Designing a minibinder against a DUF7793 domain

A binder must pay for every polar group it takes out of water, while fitting closely enough to profit from the nonpolar surface it covers. The site considered here, on a DUF7793 domain-containing protein from Thalassotalea, posed both problems, since it combined oily helical side chains with loops bearing exposed backbone and polar groups. The structures and outcomes that follow were all computed, and no affinity measurement supports them.

Target sequence: MIQNQHGCVHIECQGNIIIATLTGAFNDLGANTYAQGVEKVVESFHENKYAILVDNTKLEGGTPEAYQIVEQHNQWLNSTSLVAKAFVVRSEVTTNLIKSLSPSVNQQTTKSFNEKSEAMKWLQTLLK

Starting binder, 64 residues: QVDYYLFVRPEKLLAPNPAAAREQVRLALEFLRKAGITVETFSSPEAKEEFREYVAEYEAVLAQ

The helical part of the site included target P64, Y67, V93, N96, L97, S100 and L101. The loops supplied target H6, A25 to N27, E60 to T63 and S91. The binder met this surface with its N-terminal loop, two helices and the loop between them. Each trial was made from, and compared with, the best design so far, called the reference.

Trial 1. The binder was changed from F to Y at position 31, and computed binding stayed about level. In the reference, F31 projected from the first helix against target P64 and L101. Tyrosine kept the ring but added a hydroxyl near these nonpolar groups. The variant could not be placed on the target with confidence, so the tie was weak evidence that the hydroxyl was tolerated. The starting design remained the reference.

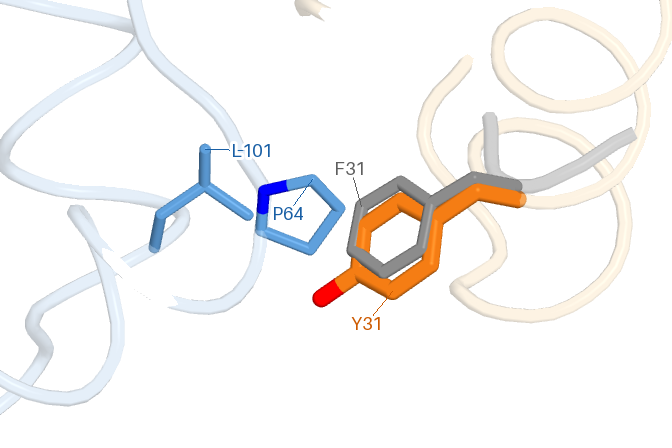
F to Y at binder position 31, with the old side chain in gray, the new one in orange, and target P64 and L101 in blue. Each close-up shows one of several predicted models, with close polar atoms joined by dashes; the discussion ignores those that don't recur across predictions.

Trial 2. Four changes were combined: Y to R at position 4, Y to F at 5, F to N at 31 and F to L at 42. Together they were predicted to diminish binding. Binder Y4 and F31 had both covered target P64, and F42 had rested on target N96. Binder Y5 had hydrogen-bonded to target H6 while lying against A25, G62 and T63. Losing the Y5 hydroxyl and putting polar groups beside the proline were both plausible costs, but no reliable pose emerged to distinguish them. None of the changes was kept.

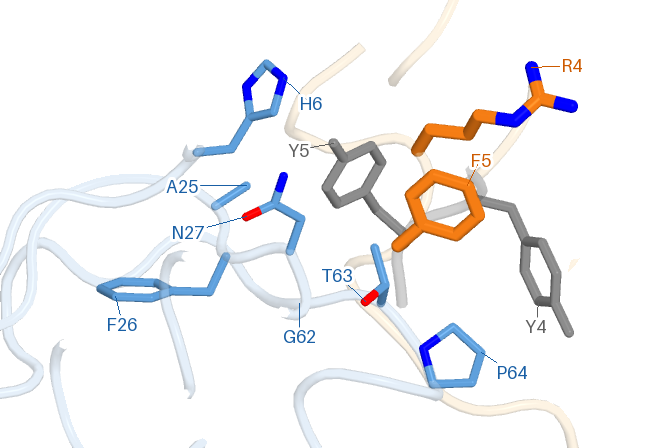
Y to F at binder position 5 and Y to R at 4, with target H6, A25, G62, T63 and P64.

Trial 3. With L changed to Y at position 6, the design was inferior by the computed score. Binder L6, in the N-terminal loop, had formed a backbone-to-backbone hydrogen bond with target G62 and laid its side chain against P64 and Y67. The variant's placement was uncertain. A long, rigid ring may have been hard to accommodate where the two backbones came so close. Leucine stayed in the reference.

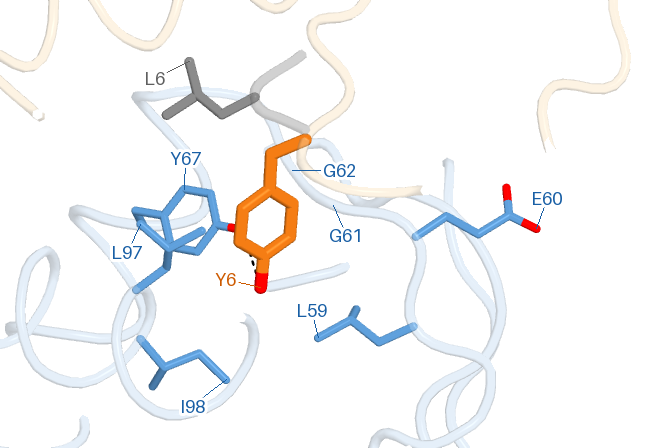
L to Y at binder position 6, with target residues including E60, G61, G62, Y67 and L97.

Trial 4. Position 6 was changed from L to V, and computed binding went up sharply. Binder V6 preserved the backbone bond to target G62 and the packing against P64 and Y67, and added a backbone hydrogen bond to Y67. Elsewhere, binder S43 gained hydrogen bonds to target N96, while binder L14 left target H6. Valine is shorter than leucine and, being branched at its beta carbon, favors an extended backbone. It probably let the loop settle more closely against the target. This design became the reference.

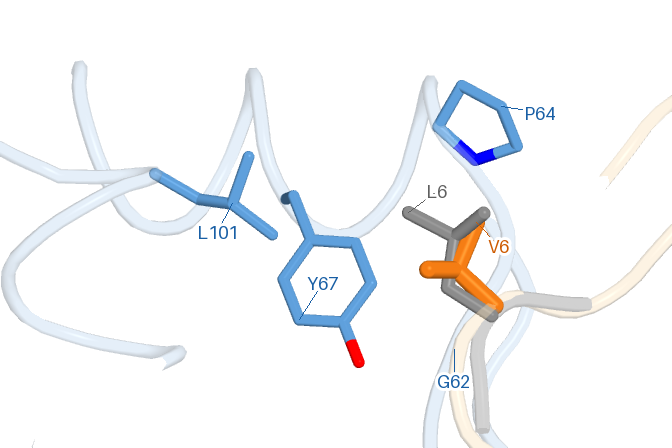
L to V at binder position 6, with target G62, P64, Y67 and L101.

Trial 5. The changes were V to T at position 6, F to Y at 31 and I to E at 37. The modelled interface deteriorated severely, and no dependable pose was found. Binder V6 and F31 had shared target P64, while F31 and I37 had shared target L101. Threonine has nearly the shape of valine, but all three replacements brought oxygen atoms to a largely nonpolar contact. The cost of stripping water from them may have explained the loss, although no single change could be blamed. The reference stood.

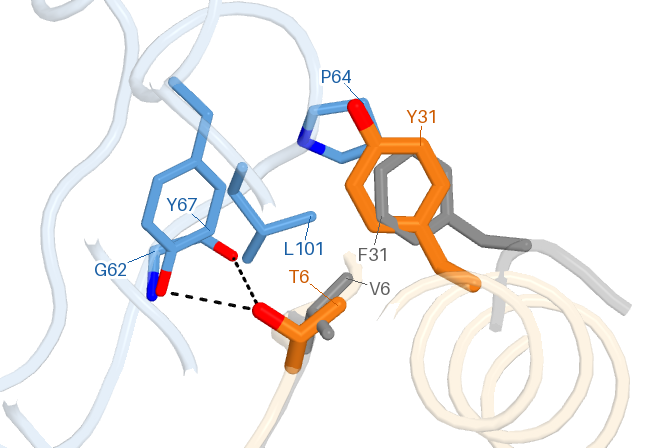
V to T at binder position 6 and F to Y at 31, with target G62, P64, Y67 and L101.

Trial 6. This variant carried Y to R at position 4, Y to V at 5, A to S at 47 and E to D at 50. Computed binding fell steeply. The first two changes removed the rings that had met target P64 and the surface around H6 and A25. In the binder's second helix, A47 had touched target E92 and V93, and E50 had hydrogen-bonded to target S91, a bond the shorter aspartate might not reach. With both regions altered and the pose unresolved, the cause could not be located. The variant was set aside.

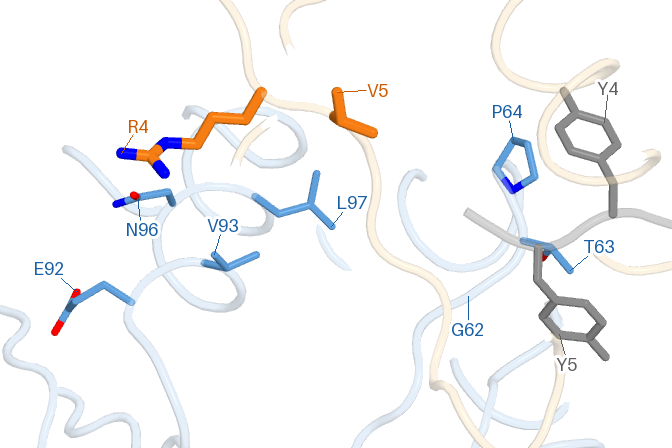
Y to V at binder position 5 and Y to R at 4, overlaid on the earlier design's pose, with target G62, T63, P64, V93 and L97.

Trial 7. A single change, K to L at position 12, was predicted to diminish binding greatly. Binder K12, a loop residue, had both leaned on target E60 and formed a salt bridge with it. Leucine retained the touch but could not pair with the charge. Binder V6 also lost its packing on target P64 and its hydrogen bond to Y67, and binder S43 lost a hydrogen bond to target N96. The salt bridge therefore seemed to help seat the binder beyond its own neighborhood. Lysine was retained.

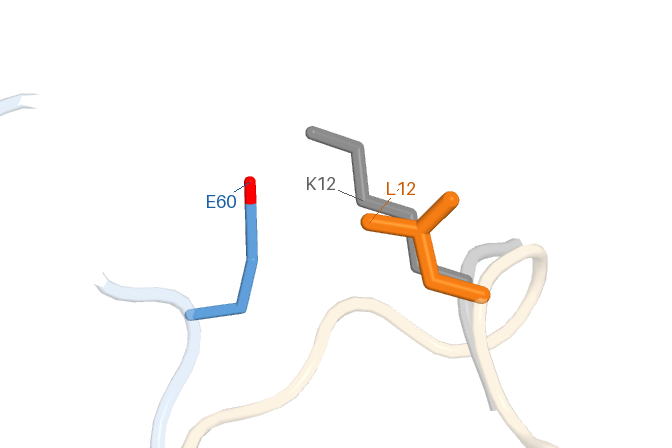
K to L at binder position 12, beside target E60.

Trial 8. Three changes were made: Y to F at position 5, V to R at 6 and A to K at 47. The result was far inferior by the computed score. Phenylalanine lacked the hydroxyl with which binder Y5 could bond to target H6. Long, charged side chains also replaced two small ones, V6 against target P64 and Y67, and A47 against target E92 and V93. Crowding was a reasonable suspicion, but the model offered no trustworthy arrangement in which to check it. The reference was unchanged.

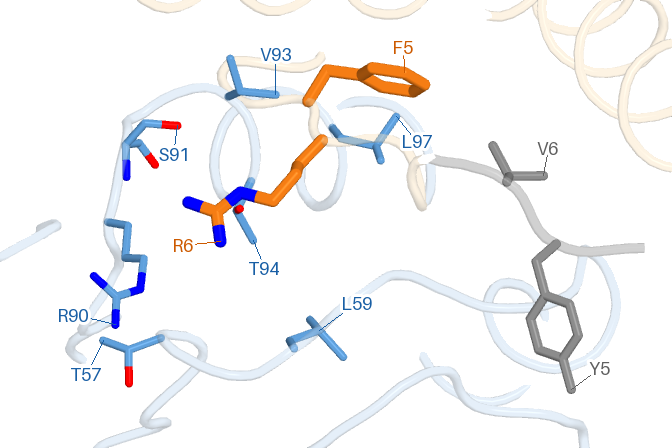
Y to F at binder position 5 and V to R at 6, superimposed on the earlier design's pose, with target L59, R90, S91, V93 and L97.

Trial 9. Changing K to R at position 12 left computed binding essentially steady. Arginine reproduced both the packing and the salt bridge with target E60, although binder V6 lost its backbone hydrogen bond to target Y67. Set beside the leucine result, this suggested that positive charge mattered more than the exact shape of the group carrying it. With no clear gain, the reference kept lysine.

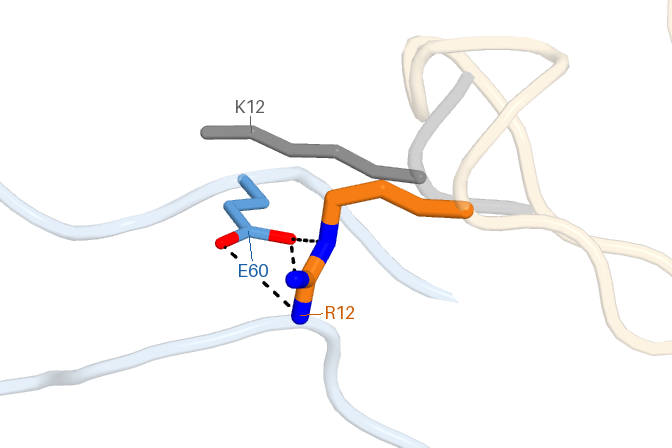
K to R at binder position 12, beside target E60.

Trial 10. The binder received Y to F at position 4, V to L at 8, A to S at 35 and E to Y at 50. The modelled interface improved. Binder F4 still covered target P64, L8 lay against target E60 where valine had met G61, and S35 gave up alanine's marginal touch on target L101. Binder Y50 traded the hydrogen bond to target S91 for packing on L97 as well as V93. Binder F7 gained target L101, and binder F42 moved from target V93 to L97 and S100, while binder S43 lost its bonds to target N96. Broader coverage of the nonpolar helical surface probably outweighed the lost hydrogen bonds, though the credit belonged to the set. All four changes entered the reference.

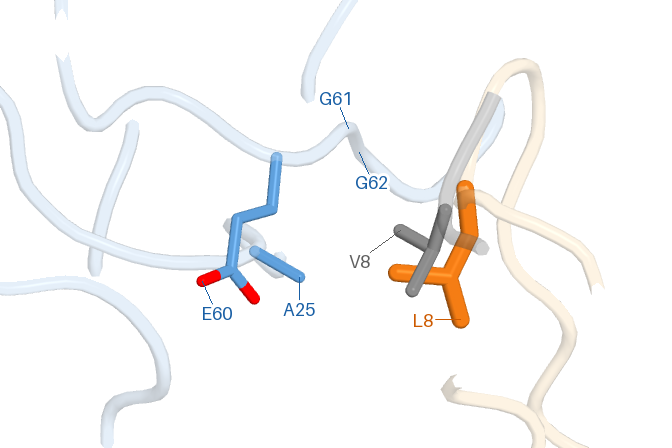
V to L at binder position 8, with target A25, E60, G61 and G62.

Trial 11. The changes were Y to Q at position 5, V to L at 6, I to T at 37 and T to S at 41. Computed binding went down by a wide margin, leaving no credible pose. The set removed the binder ring beside target H6 and A25, reversed the favorable change of trial 4, and put a smaller, polar residue where I37 had covered target S100 and L101. Binder T41 had only grazed target S100, so it seemed the least likely cause. Nothing was carried forward.

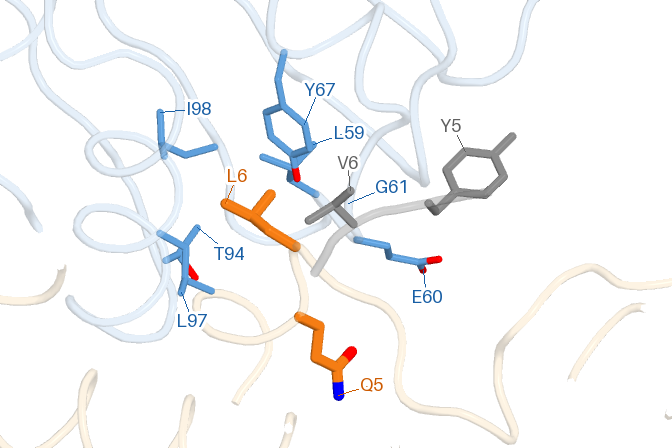
Y to Q at binder position 5 and V to L at 6, placed on the earlier design's pose, with target L59, E60, G61, Y67 and L97.

Trial 12. Position 4 alone was changed from F to Y, and the design was much inferior by the computed score. Either binder ring packed against target P64, as aromatic faces often do against proline. The contacts did not explain so large a loss. The reference kept F4.

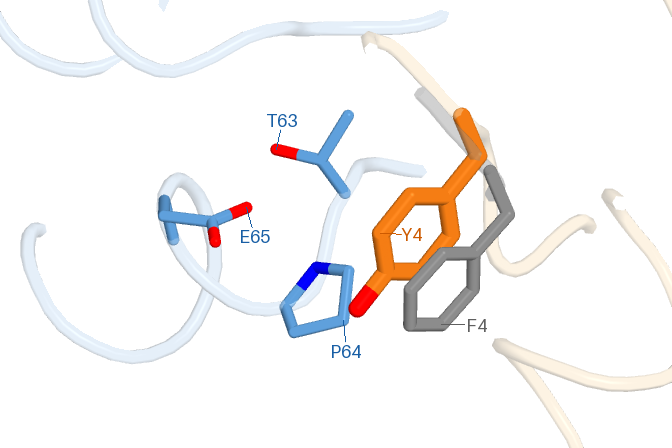
F to Y at binder position 4, with target T63, P64 and E65.

Trial 13. When K was changed to E at position 12, the modelled interface deteriorated markedly. The binder's partner for target E60 now carried the same negative charge as E60 itself, and the complex could no longer be modelled with assurance. Repulsion in place of a salt bridge was the natural inference, consistent with the tolerance of arginine and the penalty for leucine. K12 stayed.

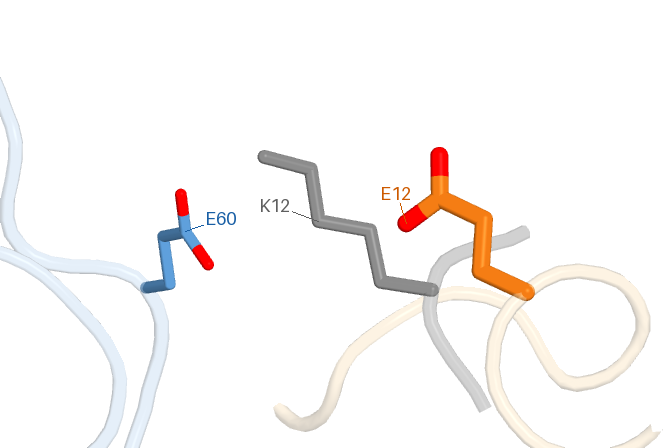
K to E at binder position 12, laid over the earlier design's pose, beside target E60.

Trial 14. This trial combined F to Y at position 4, L to K at 14 and S to D at 43. The combination was predicted to boost binding. Binder Y4 again rested on target P64, position 14 had no lasting target contact before or after, and D43 just brushed target N96. Binder E46, itself unchanged, gained a hydrogen bond to target S91 and packing on V93. Since the change at position 4 had been costly alone, the other two presumably compensated, perhaps by adjusting the second helix or by replacing an exposed leucine with a more soluble residue. Their shares were unknown. The variant became the reference.

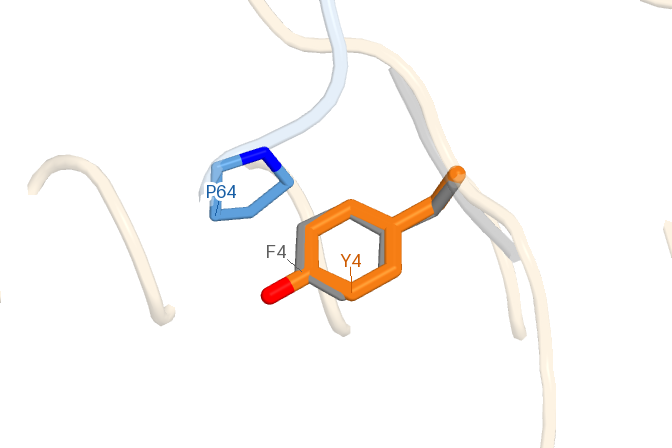
F to Y at binder position 4, beside target P64.

Trial 15. The binder was changed from P to L at position 10, and computed binding went up. Neither residue made steady contact with the target, so contacts offered no explanation. Proline restricts backbone geometry, and replacing it might have eased the loop between binder L8 and K12, both of which met target E60. The change was adopted into the reference.

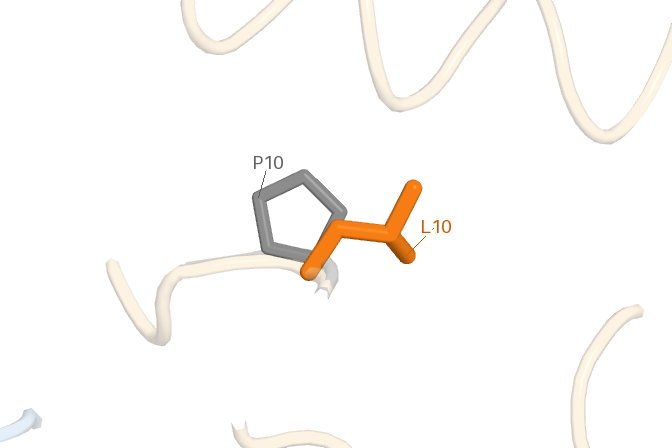
P to L at binder position 10, with no target residue near enough to be drawn.

Trial 16. The variant had Y to G at position 5, L to F at 8, F to Y at 31 and T to V at 41. It was predicted to diminish binding substantially. Glycine removed the entire side chain of binder Y5, which had bonded to target H6 and covered A25, F26, G62 and T63. That was the most conspicuous loss, but the binder also gained bulk near target E60, gained a hydroxyl near target P64 and L101, and lost one near target S100. Without a secure pose, these effects could not be separated. The reference was retained.

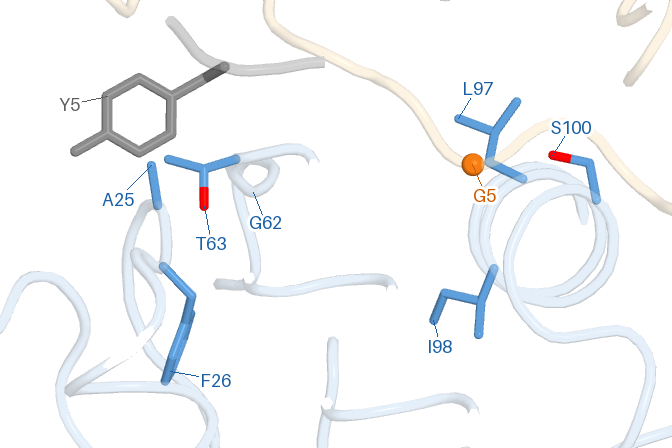
Y to G at binder position 5, shown on the earlier design's pose, with target A25, F26, G62, T63 and L97.

Trial 17. The changes were Y to H at position 4, F to L at 7 and S to L at 44. Computed binding dropped heavily, and the binder's position became uncertain. Histidine offered target P64 a smaller, more polar ring, and leucine offered less surface than binder F7 had spread across target L97 and L101. Binder S44 had made only a glancing contact with target N96. Weaker nonpolar packing was a likely but unproven cause, and the set was discarded.

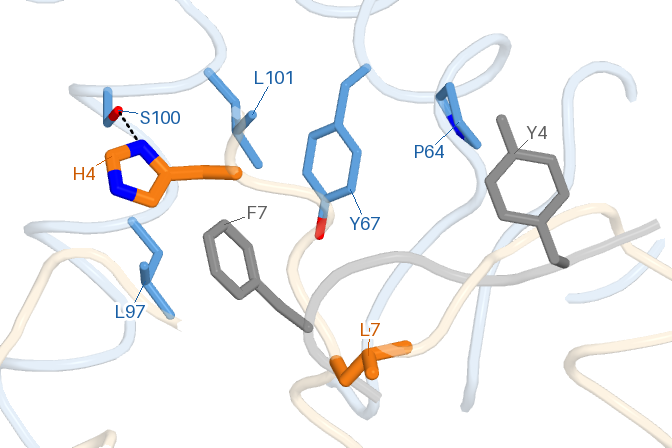
F to L at binder position 7 and Y to H at 4, with target P64, Y67, L97, S100 and L101.

Trial 18. Three side chains were shortened: L to A at position 8, F to V at 31 and I to A at 37. The modelled interface deteriorated greatly, with no convincing pose. Binder L8 had reached target E60, F31 had spanned target P64 and L101, and I37 had covered target S100 and L101. All three replacements were nonpolar, which suggested that hydrophobic character was insufficient without enough volume to fill the space. The reference stood.

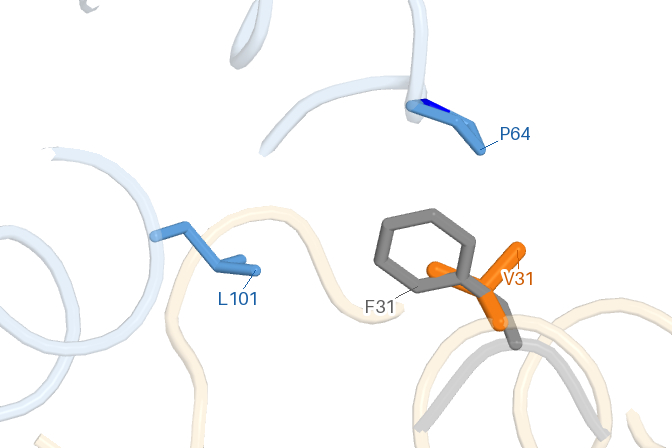
F to V at binder position 31, overlaid on the earlier design's pose, with target P64 and L101.

The best design was the reference established in trial 15. Its predicted binding was far superior to that of the starting design, and its interface was modelled with confidence. It differed from the start by V6, L8, L10, K14, S35, D43 and Y50, position 4 having returned to tyrosine.

Final binder sequence: QVDYYVFLRLEKLKAPNPAAAREQVRLALEFLRKSGITVETFDSPEAKEYFREYVAEYEAVLAQ

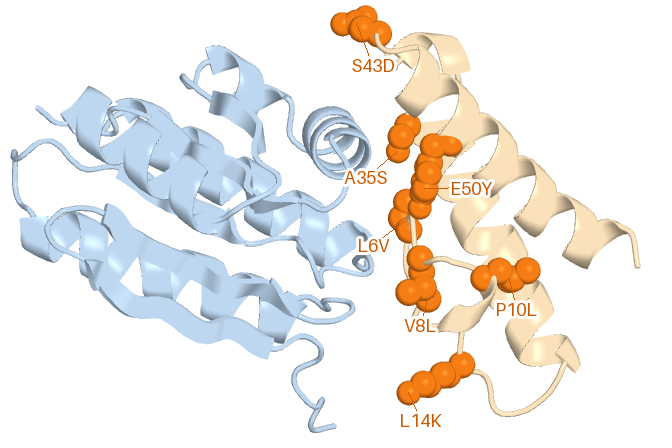
The whole final complex, with the target in pale blue, the binder in pale orange and the side chains that differ from the start as orange spheres.

For this target, the predictions favored a binder loop held closely against the target's G62 backbone. The clearest preferences, each tested by single changes, were for a compact valine at binder position 6 and a positive charge, lysine or arginine, at position 12 opposite target E60. The best design also placed an aromatic ring at position 4 on target P64, with the choice between phenylalanine and tyrosine depending on the surrounding sequence. Its Y5 combined broad packing with a hydrogen bond to target H6, and its L8 rested on target E60.

On the target's helices, the predictions favored ample nonpolar coverage. Binder F7, F31 and I37 surrounded target L101, F42 lay across target N96 to S100, and Y50 covered target V93 and L97, with E46 and A47 alongside. The evidence for these residues, as for Y5 and L8, came mostly from combined changes and was less certain. The changes to avoid, on the computed evidence, were extra bulk at position 6, a neutral or acidic residue at 12, and sets that stripped the ring from position 5 or made the nonpolar contacts smaller or more polar.